A phenylalanine on a helix of quercetin 2,3-dioxygenase from Terriglobia is the landmark of this binding site, which also takes in nearby loops and strands bearing charged side chains. The binder is an antibody Fv. Nothing here comes from an assay: structures and effects on binding are all model predictions.

Target: MPTAQAAAPAREFIYLGNLFKVIADSSDTQGRYAAMEVVSAPGSEPPLHIHANEDETFVVLEGSMRLTCAGEDRILNAGDAATVKRGTPHTFKVLTPTMRSLGIVRPGGFEDFFRELAGEERPSFERIAQTAAKYGTRLAI

Starting Fv: VH: QVQLVQSGAELKKPGASVKLSCKASGYRFTLYDMSWVKQATGQGLEWIGEIDPFSGKTYYNEKFKGRATLTADKSTSTAYMELRSLRSEDSAVYFCARGFWFGALGIWGTGTTVTVSS VL: DIQMTQSPSSLSASVGDRVTITCKASDHIGLFLAWYQQKPGQAPRLLISGASLSLTGVPSRFSGSGTGKDYTLTISSLQPEDFATYYCQQRKGGTYTFGGGTKVEIK

Predicted complex (target, then binder):
């Protein structure tokens, strides 16, 4: 009898009110990067945080955001992009009723942070912070 | 650590104005919206308005629109609330409170008591 | 504006009791629901954001639940320091409204 396999990781899920669609998983890219399309709204943006291991590129597809990175603010409109280097404190604020963006992390793996918490009905902020730490990310809240 | 330090108690006559201050420290002032909340003695909480300190954009409770003005000074990390044409029912404690995830108010000042009496 | 109807307005309970407080929104508010604790002479303290996300340092006996319009704060085993007034608050669109409060008193 072949061994039971874990269910394939979800490619579409909701994390704290944000809709994620995984365009490229780490398994698709031999771990080189992951790419996710995200639909966001004001109020559910991540708090200030730091990725120890990943560079993150944001591309705004629809709507607008204000990216705060290393103490500097930029407005990103549709078609704009920015890269946050690992180790850099950053957050963003959605400036339109909704925003659709592409998030790319290099290397891959951080997509599993969102998947892990998307399966939890009622995570505490402590649980979120602990899970972020498992994936090399510190929340600065 | 994050602190919101509010200005001292105010005693005013009806028809006067008051301008309250809320000095923020321990975080980057422009990252979070700042709200103002009224609480009359023995009563509940009533939101007055909020300001985005980065842009200066404001939103007001309709009840206070036209009488309340919210401002923010980036250089001193201080938010202000001015309330004009004071009435006796404006006697209350006024809190500033910093925004938080999902529309909550995560950090609160200690409050400023305003007393309006003739 | 979205109104919050909070009940009960007061309750008496003993240490160790399970306490539930409810808020009903006049329209759907999703995750934009917060719970606060306030002791006399103090500013409110945020306990729960996002309907169910407990803040760091909030004891595990506090939990929030609910979706749509109906929300509950539960204190699973009341402690002496929990005697206070509790408020819910919604924020959808550009406005905030608070529930009327629930005073939890020692029996």
């Amino acid at each position: 009898m072949p061994t039971a396999q874990a269910a394939a990781p979800a490619r579409e899920f909701i994390y704290l009110g944000n809709l994620f669609k995984v365009i490229a998983d780490s398994s698709d890219t031999q771990g080189r990067y992951a790419a996710m399309e995200v639909v966001s709204a004001p109020g559910s943006e991540p708090p200030l945080h730091i990725h120890a291991n990943e560079d993150e590129t944001f591309v705004v597809l629809e709507g607008s955001m204000r990216l705060t990175c290393a103490g500097e603010d930029r407005i990103l409109n549709a078609g704009d992009a920015a890269t946050v280097k690992r180790g850099t404190p950053h957050t963003f604020k959605v400036l339109t009723p909704t925003m659709r963006s592409l998030g790319i992390v290099r290397p891959g793996g951080f997509e599993d942070f969102f998947r892990e918490l998307a399966g939890e009905e009622r995570p505490s902020f402590e649980r979120i912070a602990q899970t972020a730490a498992k994936y090399g990310t510190r929340l600065a809240i | 650590q994050v602190q919101l330090v509010q200005s001292g108690a105010e005693l005013k006559k009806p028809g006067a104005s008051v301008k309250l201050s809320c000095k923020a420290s321990g975080y980057r002032f422009t990252l979070y919206d700042m709200s103002w909340v009224k609480q009359a003695t023995g009563q509940g909480l009533e939101w007055i308005g909020e300001i985005d300190p980065f842009s200066g954009k404001t939103y007001y409770n309709e009840k206070f629109k036209g009488r309340a003005t919210l401002t923010a000074d980036k250089s001193t990390s201080t938010a202000y609330m001015e309330l004009r044409s004071l009435r006796s029912e404006d006697s209350a404690v006024y809190f500033c409170a910093r925004g938080f995830w999902f529309g909550a108010l995560g950090i609160w000042g200690t409050g400023t008591t305003v007393t309006v009496s003739s | 504006d979205i109104q919050m109807t909070q009940s009960p307005s007061s309750l008496s309970a003993s240490v160790g009791d399970r306490v539930t407080i409810t808020c009903k929104a006049s329209d759907h508010i999703g995750l934009f629901l917060a719970w606060y604790q306030q002791k006399p002479g103090q500013a409110p303290r945020l306990l729960i954001s996002g309907a169910s996300l407990s803040l760091t340092g909030v004891p595990s006996r506090f939990s929030g639940s609910g979706t749509g319009k109906d929300y509950t704060l539960t204190i699973s085993s009341l402690q002496p320091e929990d005697f206070a007034t509790y408020y819910c608050q919604q924020r959808k669109g550009g406005t905030y409204t608070f529930g009327g409060g629930t005073k939890v008193e020692i029996k």

H: and L: mark heavy and light chain residues, numbered sequentially along each chain, and target residues have no prefix. Each variant is made from, and compared with, the best design so far, called the parent sequence.

Problem: What does H:W101M do in CDR-H3?

Solution: Predicted affinity rises, and the change is kept. Tryptophan lies against L16, S44, E45, P47, F125 and I128 and hydrogen-bonds to the backbone of S44 and E45. The slimmer, flexible methionine touches only S44 and F125, so the contacts do not explain the gain.

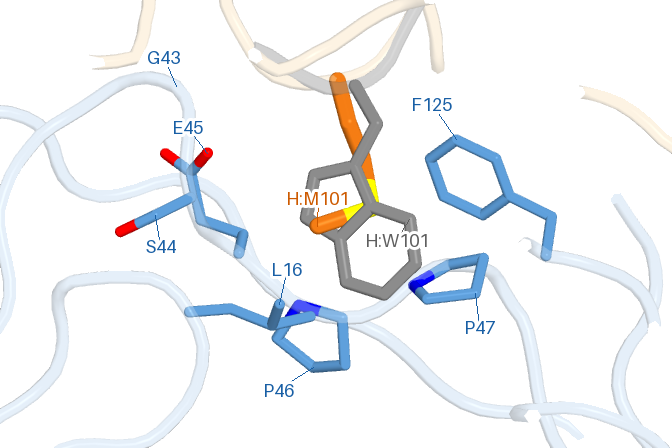
H:W101M, with the old side chain gray, the new one orange, and target residues including L16, S44 and F125 blue. In every panel, a dashed line is a polar contact in that particular model; some don't hold up in repeat predictions, and the text doesn't count them.

Problem: How does H:L31M/L:L53W fare?

Solution: Predicted binding is greatly reduced. In the parent sequence, H:L31 of CDR-H1 rests on L48 and T68, while L:L53 of CDR-L2 meets L16, P123 and F125. The variant cannot be placed reliably on the target, and either change could be responsible.

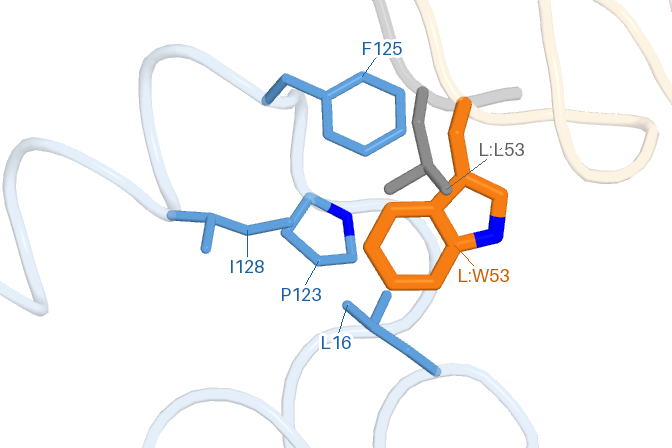
L:L53W beside L16, P123, F125 and I128.

Problem: What about H:L31Y/H:Y32V/L:L53F?

Solution: Predicted affinity falls sharply. The same two leucines become aromatic, and valine replaces a tyrosine that grazes A140. No dependable binding mode emerges. The rings may fit poorly where leucine sat, but no change is tested alone.

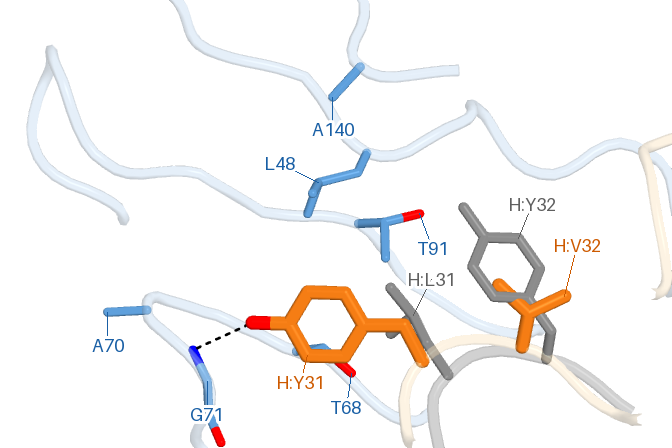
H:L31Y/H:Y32V near L48, T68 and A140.

Problem: What follows from H:F102Y/L:S54N?

Solution: The pair is expected to reduce affinity. H:Y102 keeps the phenylalanine's contacts with L16, S44 and G43 and adds a hydrogen bond to the L16 backbone. L:N54 preserves the main-chain bond to F125, but L:L53 loses L16. A new hydrogen bond may not repay lost packing and the cost of taking a hydroxyl out of water.

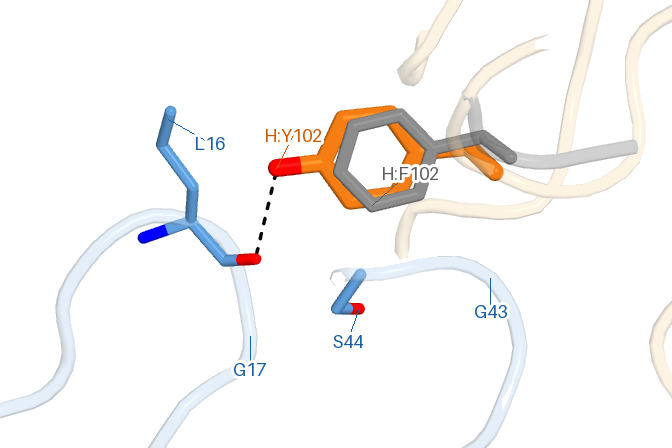
H:F102Y with L16, G17, G43 and S44.

Problem: How does the interface respond to H:T30V/H:F54Y/H:F100V?

Solution: Predicted binding is reduced. H:V30 skims R66 as threonine does, and H:Y54 keeps a ring against R66 and D73. In CDR-H3, H:F100 reaches F125 and I141, whereas the shorter valine finds no lasting partner. That loss is the likeliest cause, though it is not isolated.

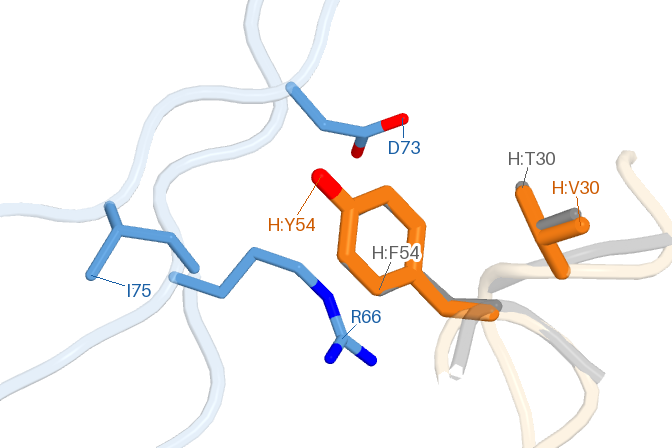
H:T30V/H:F54Y beside R66, D73 and I75.

Problem: What is the effect of H:F54N/L:L55F?

Solution: Predicted affinity falls. In CDR-H2, asparagine still meets R66 and trades ring packing on D73 for a hydrogen bond. L:L55 sits against F125, which its replacement only brushes. Poorer packing at either position could account for the result.

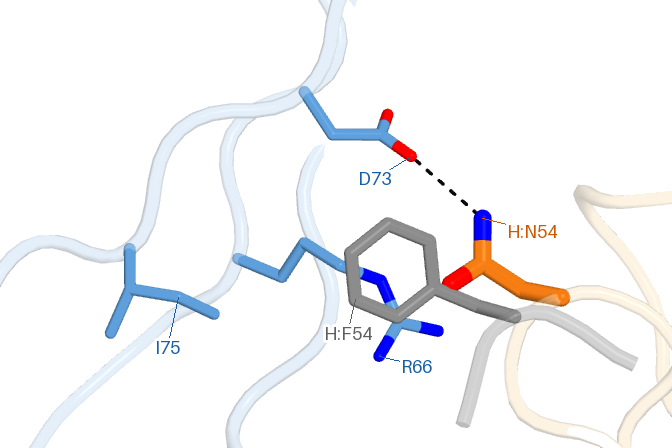
H:F54N with R66, D73 and I75.

Problem: What happens with H:D33Q/H:D52W?

Solution: This variant is expected to reduce affinity severely. H:D33 in CDR-H1 forms a salt bridge with K93, and H:D52 in CDR-H2 pairs with both R66 and K93. Neither replacement is charged, which plausibly explains why the model finds no convincing complex.

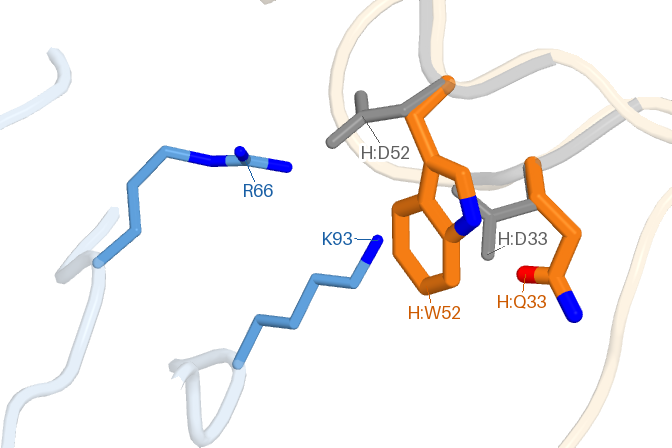
H:D33Q/H:D52W overlaid on the parent pose, near R66 and K93.

Problem: Where does H:R28Y/L:L53V lead?

Solution: Predicted affinity drops steeply. In the parent sequence, H:R28 of CDR-H1 bonds to the G71 backbone and forms a salt bridge with D73. Tyrosine gives these up and leans on L48. L:V53 keeps F125 but exchanges L16 and P123 for S124. A new hydrogen bond from the L:G64 backbone to R122 apparently cannot compensate.

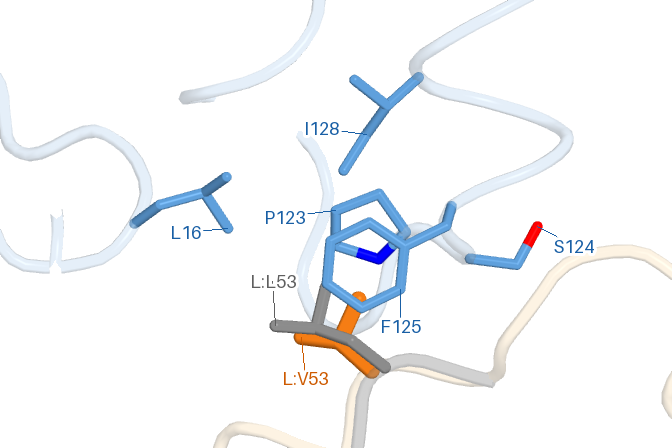
L:L53V among L16, P123, S124 and F125.

Problem: What does H:L31K do by itself?

Solution: Predicted binding is much reduced, and the Fv's placement becomes uncertain. Leucine offers L48 and T68 a nonpolar surface, so lysine probably brings a charge into a spot poorly suited to one.

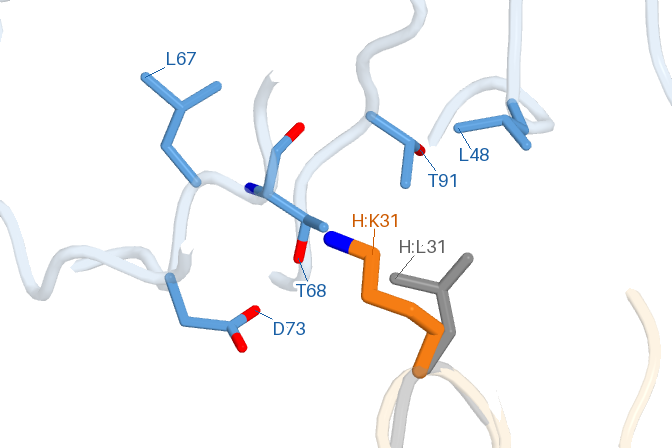
H:L31K overlaid on the parent pose, near L48, T68 and D73.

Problem: And H:L31I by itself?

Solution: Predicted binding is essentially unchanged, so leucine stays. Isoleucine holds T68 but not L48, while the H:T30 backbone gains a hydrogen bond to R66. A branched hydrocarbon of the same size seems acceptable here.

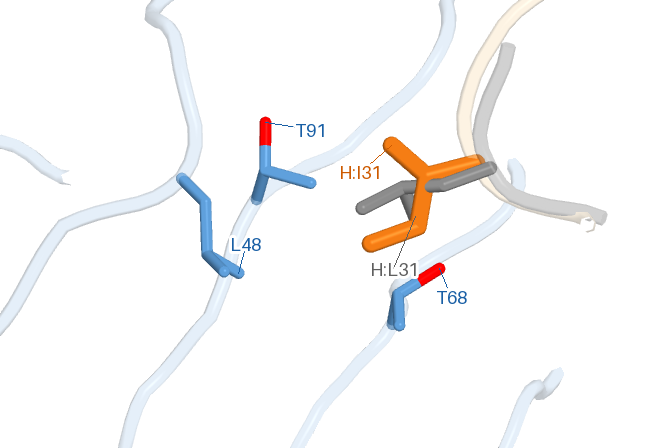
H:L31I with L48, T68 and T91.

Problem: How does H:F54Y/H:F102M compare?

Solution: Predicted affinity holds about level, and neither change is adopted. Tyrosine preserves packing against R66 and D73. H:M102 retains L16 and the main-chain bond to G43 but loses S44, while H:M101 shifts from S44 to P47. Both replacements appear to do most of the old job.

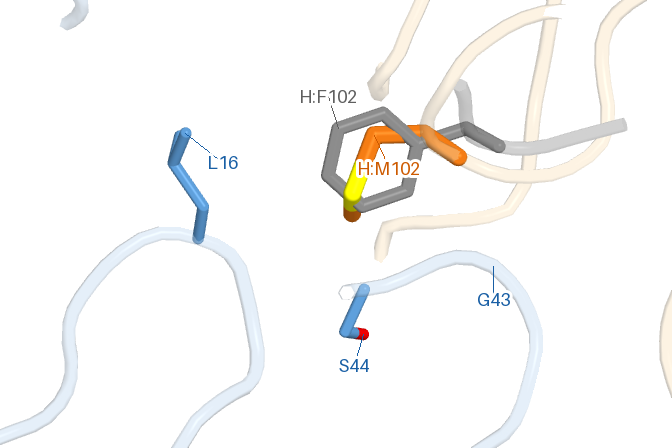
H:F102M beside L16, G43 and S44.

Problem: What comes of H:F102D?

Solution: Predicted affinity falls a long way, with no trustworthy pose to inspect. The phenylalanine covers L16 and S44. Aspartate could in principle keep the backbone bond to G43, but a short, charged side chain is probably a poor neighbor for L16.

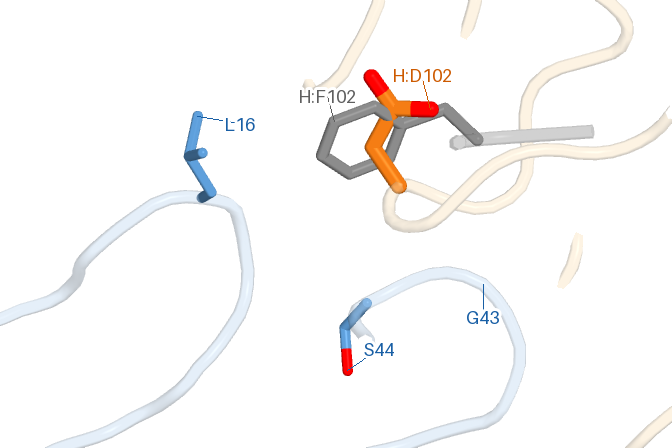
H:F102D beside L16, G43 and S44.

Problem: What does H:L31F/L:L55Y bring?

Solution: Predicted binding is strongly reduced. H:F31 keeps L48 and T68 and extends to G71, while H:R28 loses its packing and hydrogen bond there, suggesting that the ring displaces it. L:Y55 only skims F125 and I141, where leucine sat firmly on F125. New contacts from L:S54 to S124 and L:T56 to F125 do not appear to make up the difference.

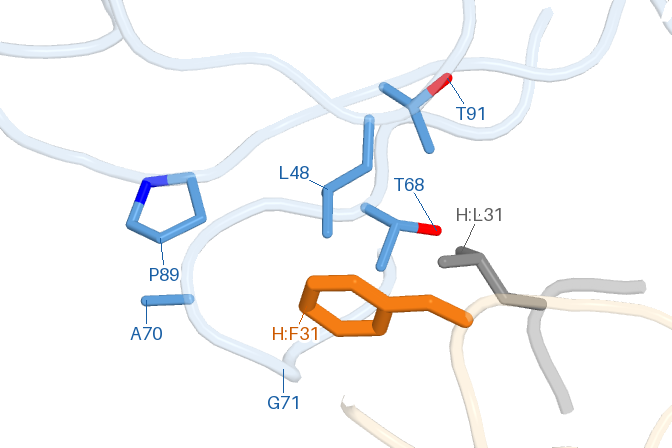
H:L31F near L48, T68 and G71.

Problem: How does H:R28K/H:G103R/L:F32Y fare?

Solution: It is expected to enhance affinity and becomes the parent sequence. H:K28 keeps arginine's interactions with G71 and D73 and adds T68. H:R103 brushes P42 and G43, where glycine had no stable contact. In CDR-L1, L:Y32 swaps packing against G43 for a hydrogen bond to the P42 backbone. Meanwhile H:M101 gains L16 and H:L31 loses L48. The credit belongs to the set.

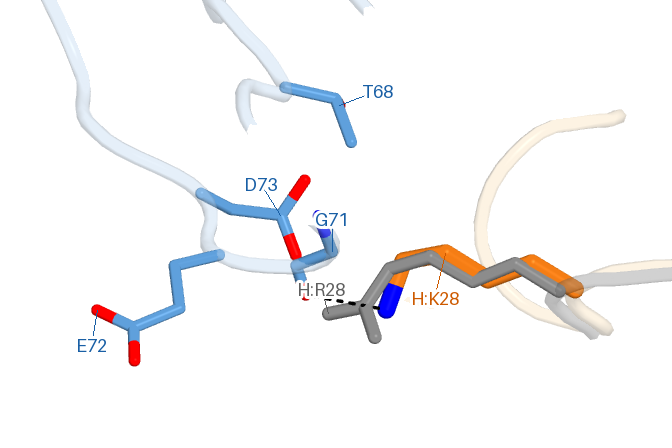
H:R28K with T68, G71, E72 and D73.

Problem: What happens with H:G99S/L:S54L?

Solution: Predicted binding is improved, and both changes carry forward. Neither glycine nor serine at H:99 in CDR-H3 makes persistent contact with the target, and L:L54 makes the same backbone bond to F125 as serine. The contacts leave this gain unexplained.

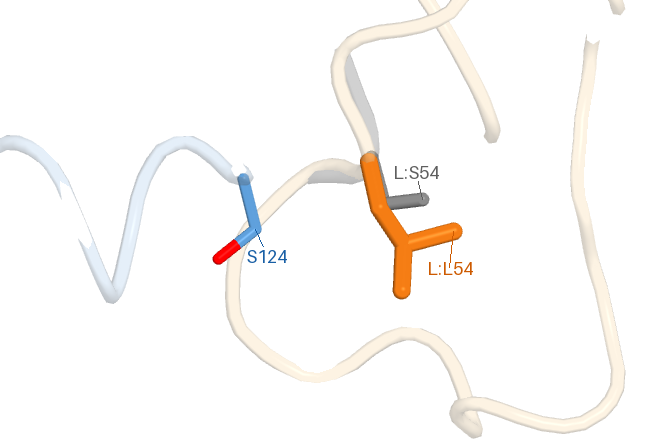
L:S54L next to S124.

Problem: What is the effect of H:D33I/H:R103K/L:L55V?

Solution: Predicted affinity falls sharply, and the Fv adopts a different pose. H:I33 meets A133 in place of the K93 salt bridge, H:K103 lies against Y135 instead of near P42 and G43, and L:V55 loses F125. The missing negative charge is a plausible trigger.

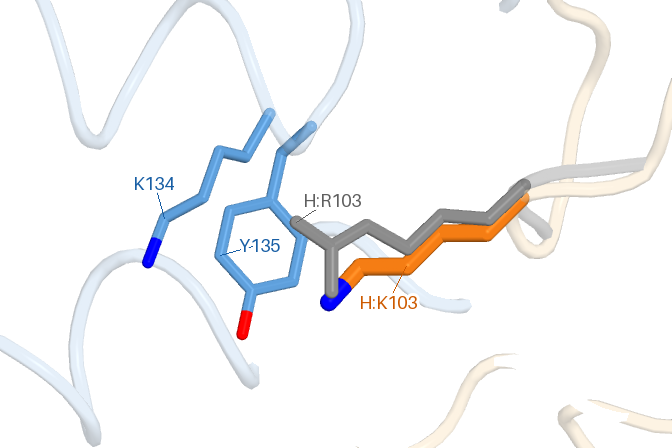
H:R103K near K134 and Y135, with the parent overlaid on the variant's pose.

Problem: What does H:D33H do alone?

Solution: Predicted binding is greatly reduced. The pose shifts again, with histidine against A133 and the bridge to K93 gone. Since this change is isolated, it supports the inference that the aspartate helps hold the Fv in position.

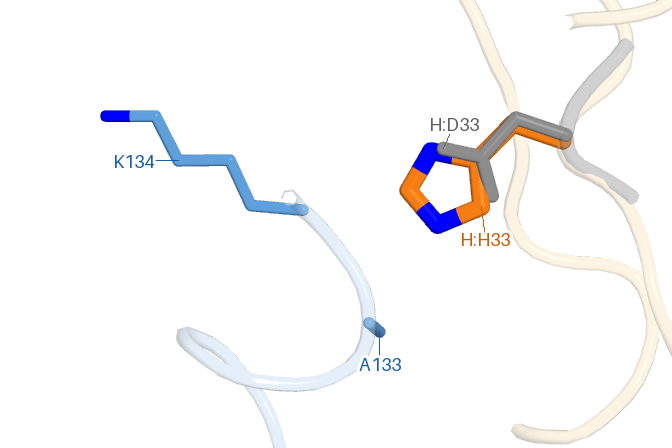
H:D33H near A133 and K134, with the parent overlaid on the variant's pose.

The best design carries H:R28K/H:G99S/H:W101M/H:G103R/L:F32Y/L:S54L. Its predicted binding is far better than that of the starting Fv, and its interface is modelled with confidence.

Final Fv: VH: QVQLVQSGAELKKPGASVKLSCKASGYKFTLYDMSWVKQATGQGLEWIGEIDPFSGKTYYNEKFKGRATLTADKSTSTAYMELRSLRSEDSAVYFCARSFMFRALGIWGTGTTVTVSS VL: DIQMTQSPSSLSASVGDRVTITCKASDHIGLYLAWYQQKPGQAPRLLISGASLLLTGVPSRFSGSGTGKDYTLTISSLQPEDFATYYCQQRKGGTYTFGGGTKVEIK

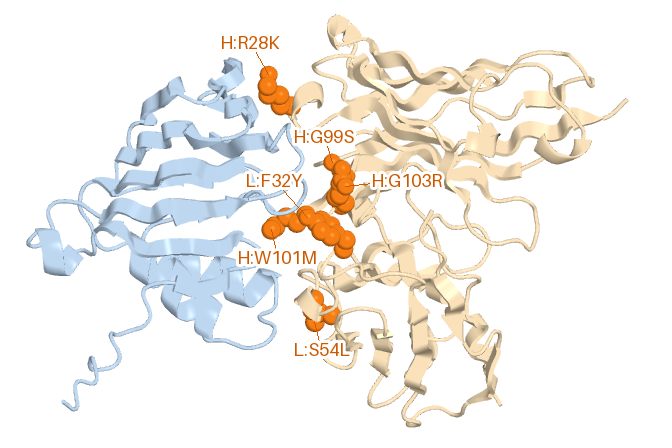
The final complex, with the target pale blue, the binder pale orange, and side chains that differ from the start as orange spheres.

What does this target want? Along its strands, the predictions favor complementary charge: H:D33 and H:D52 facing K93, with the latter also reaching R66, and a positive side chain at H:28 for D73 and the G71 backbone. Beside these, they favor leucine or isoleucine at H:31 against T68 and an aromatic ring at H:54 over R66.

Around F125 and L16, they favor a nonpolar lining of H:F100, H:M101, H:F102, L:L53 and L:L55, with methionine preferred to tryptophan at H:101. Hydrogen bonds to the target backbone complete the interface, from L:Y32 to P42 and from the main chains of H:102 and L:54 to G43 and F125, respectively.

The predictions argue most directly against replacing H:D33 or introducing H:K31 or H:D102. Aromatics at H:31, L:53 or L:55, and valine at H:100, L:53 or L:55, also look unpromising, though that evidence comes only from combined changes.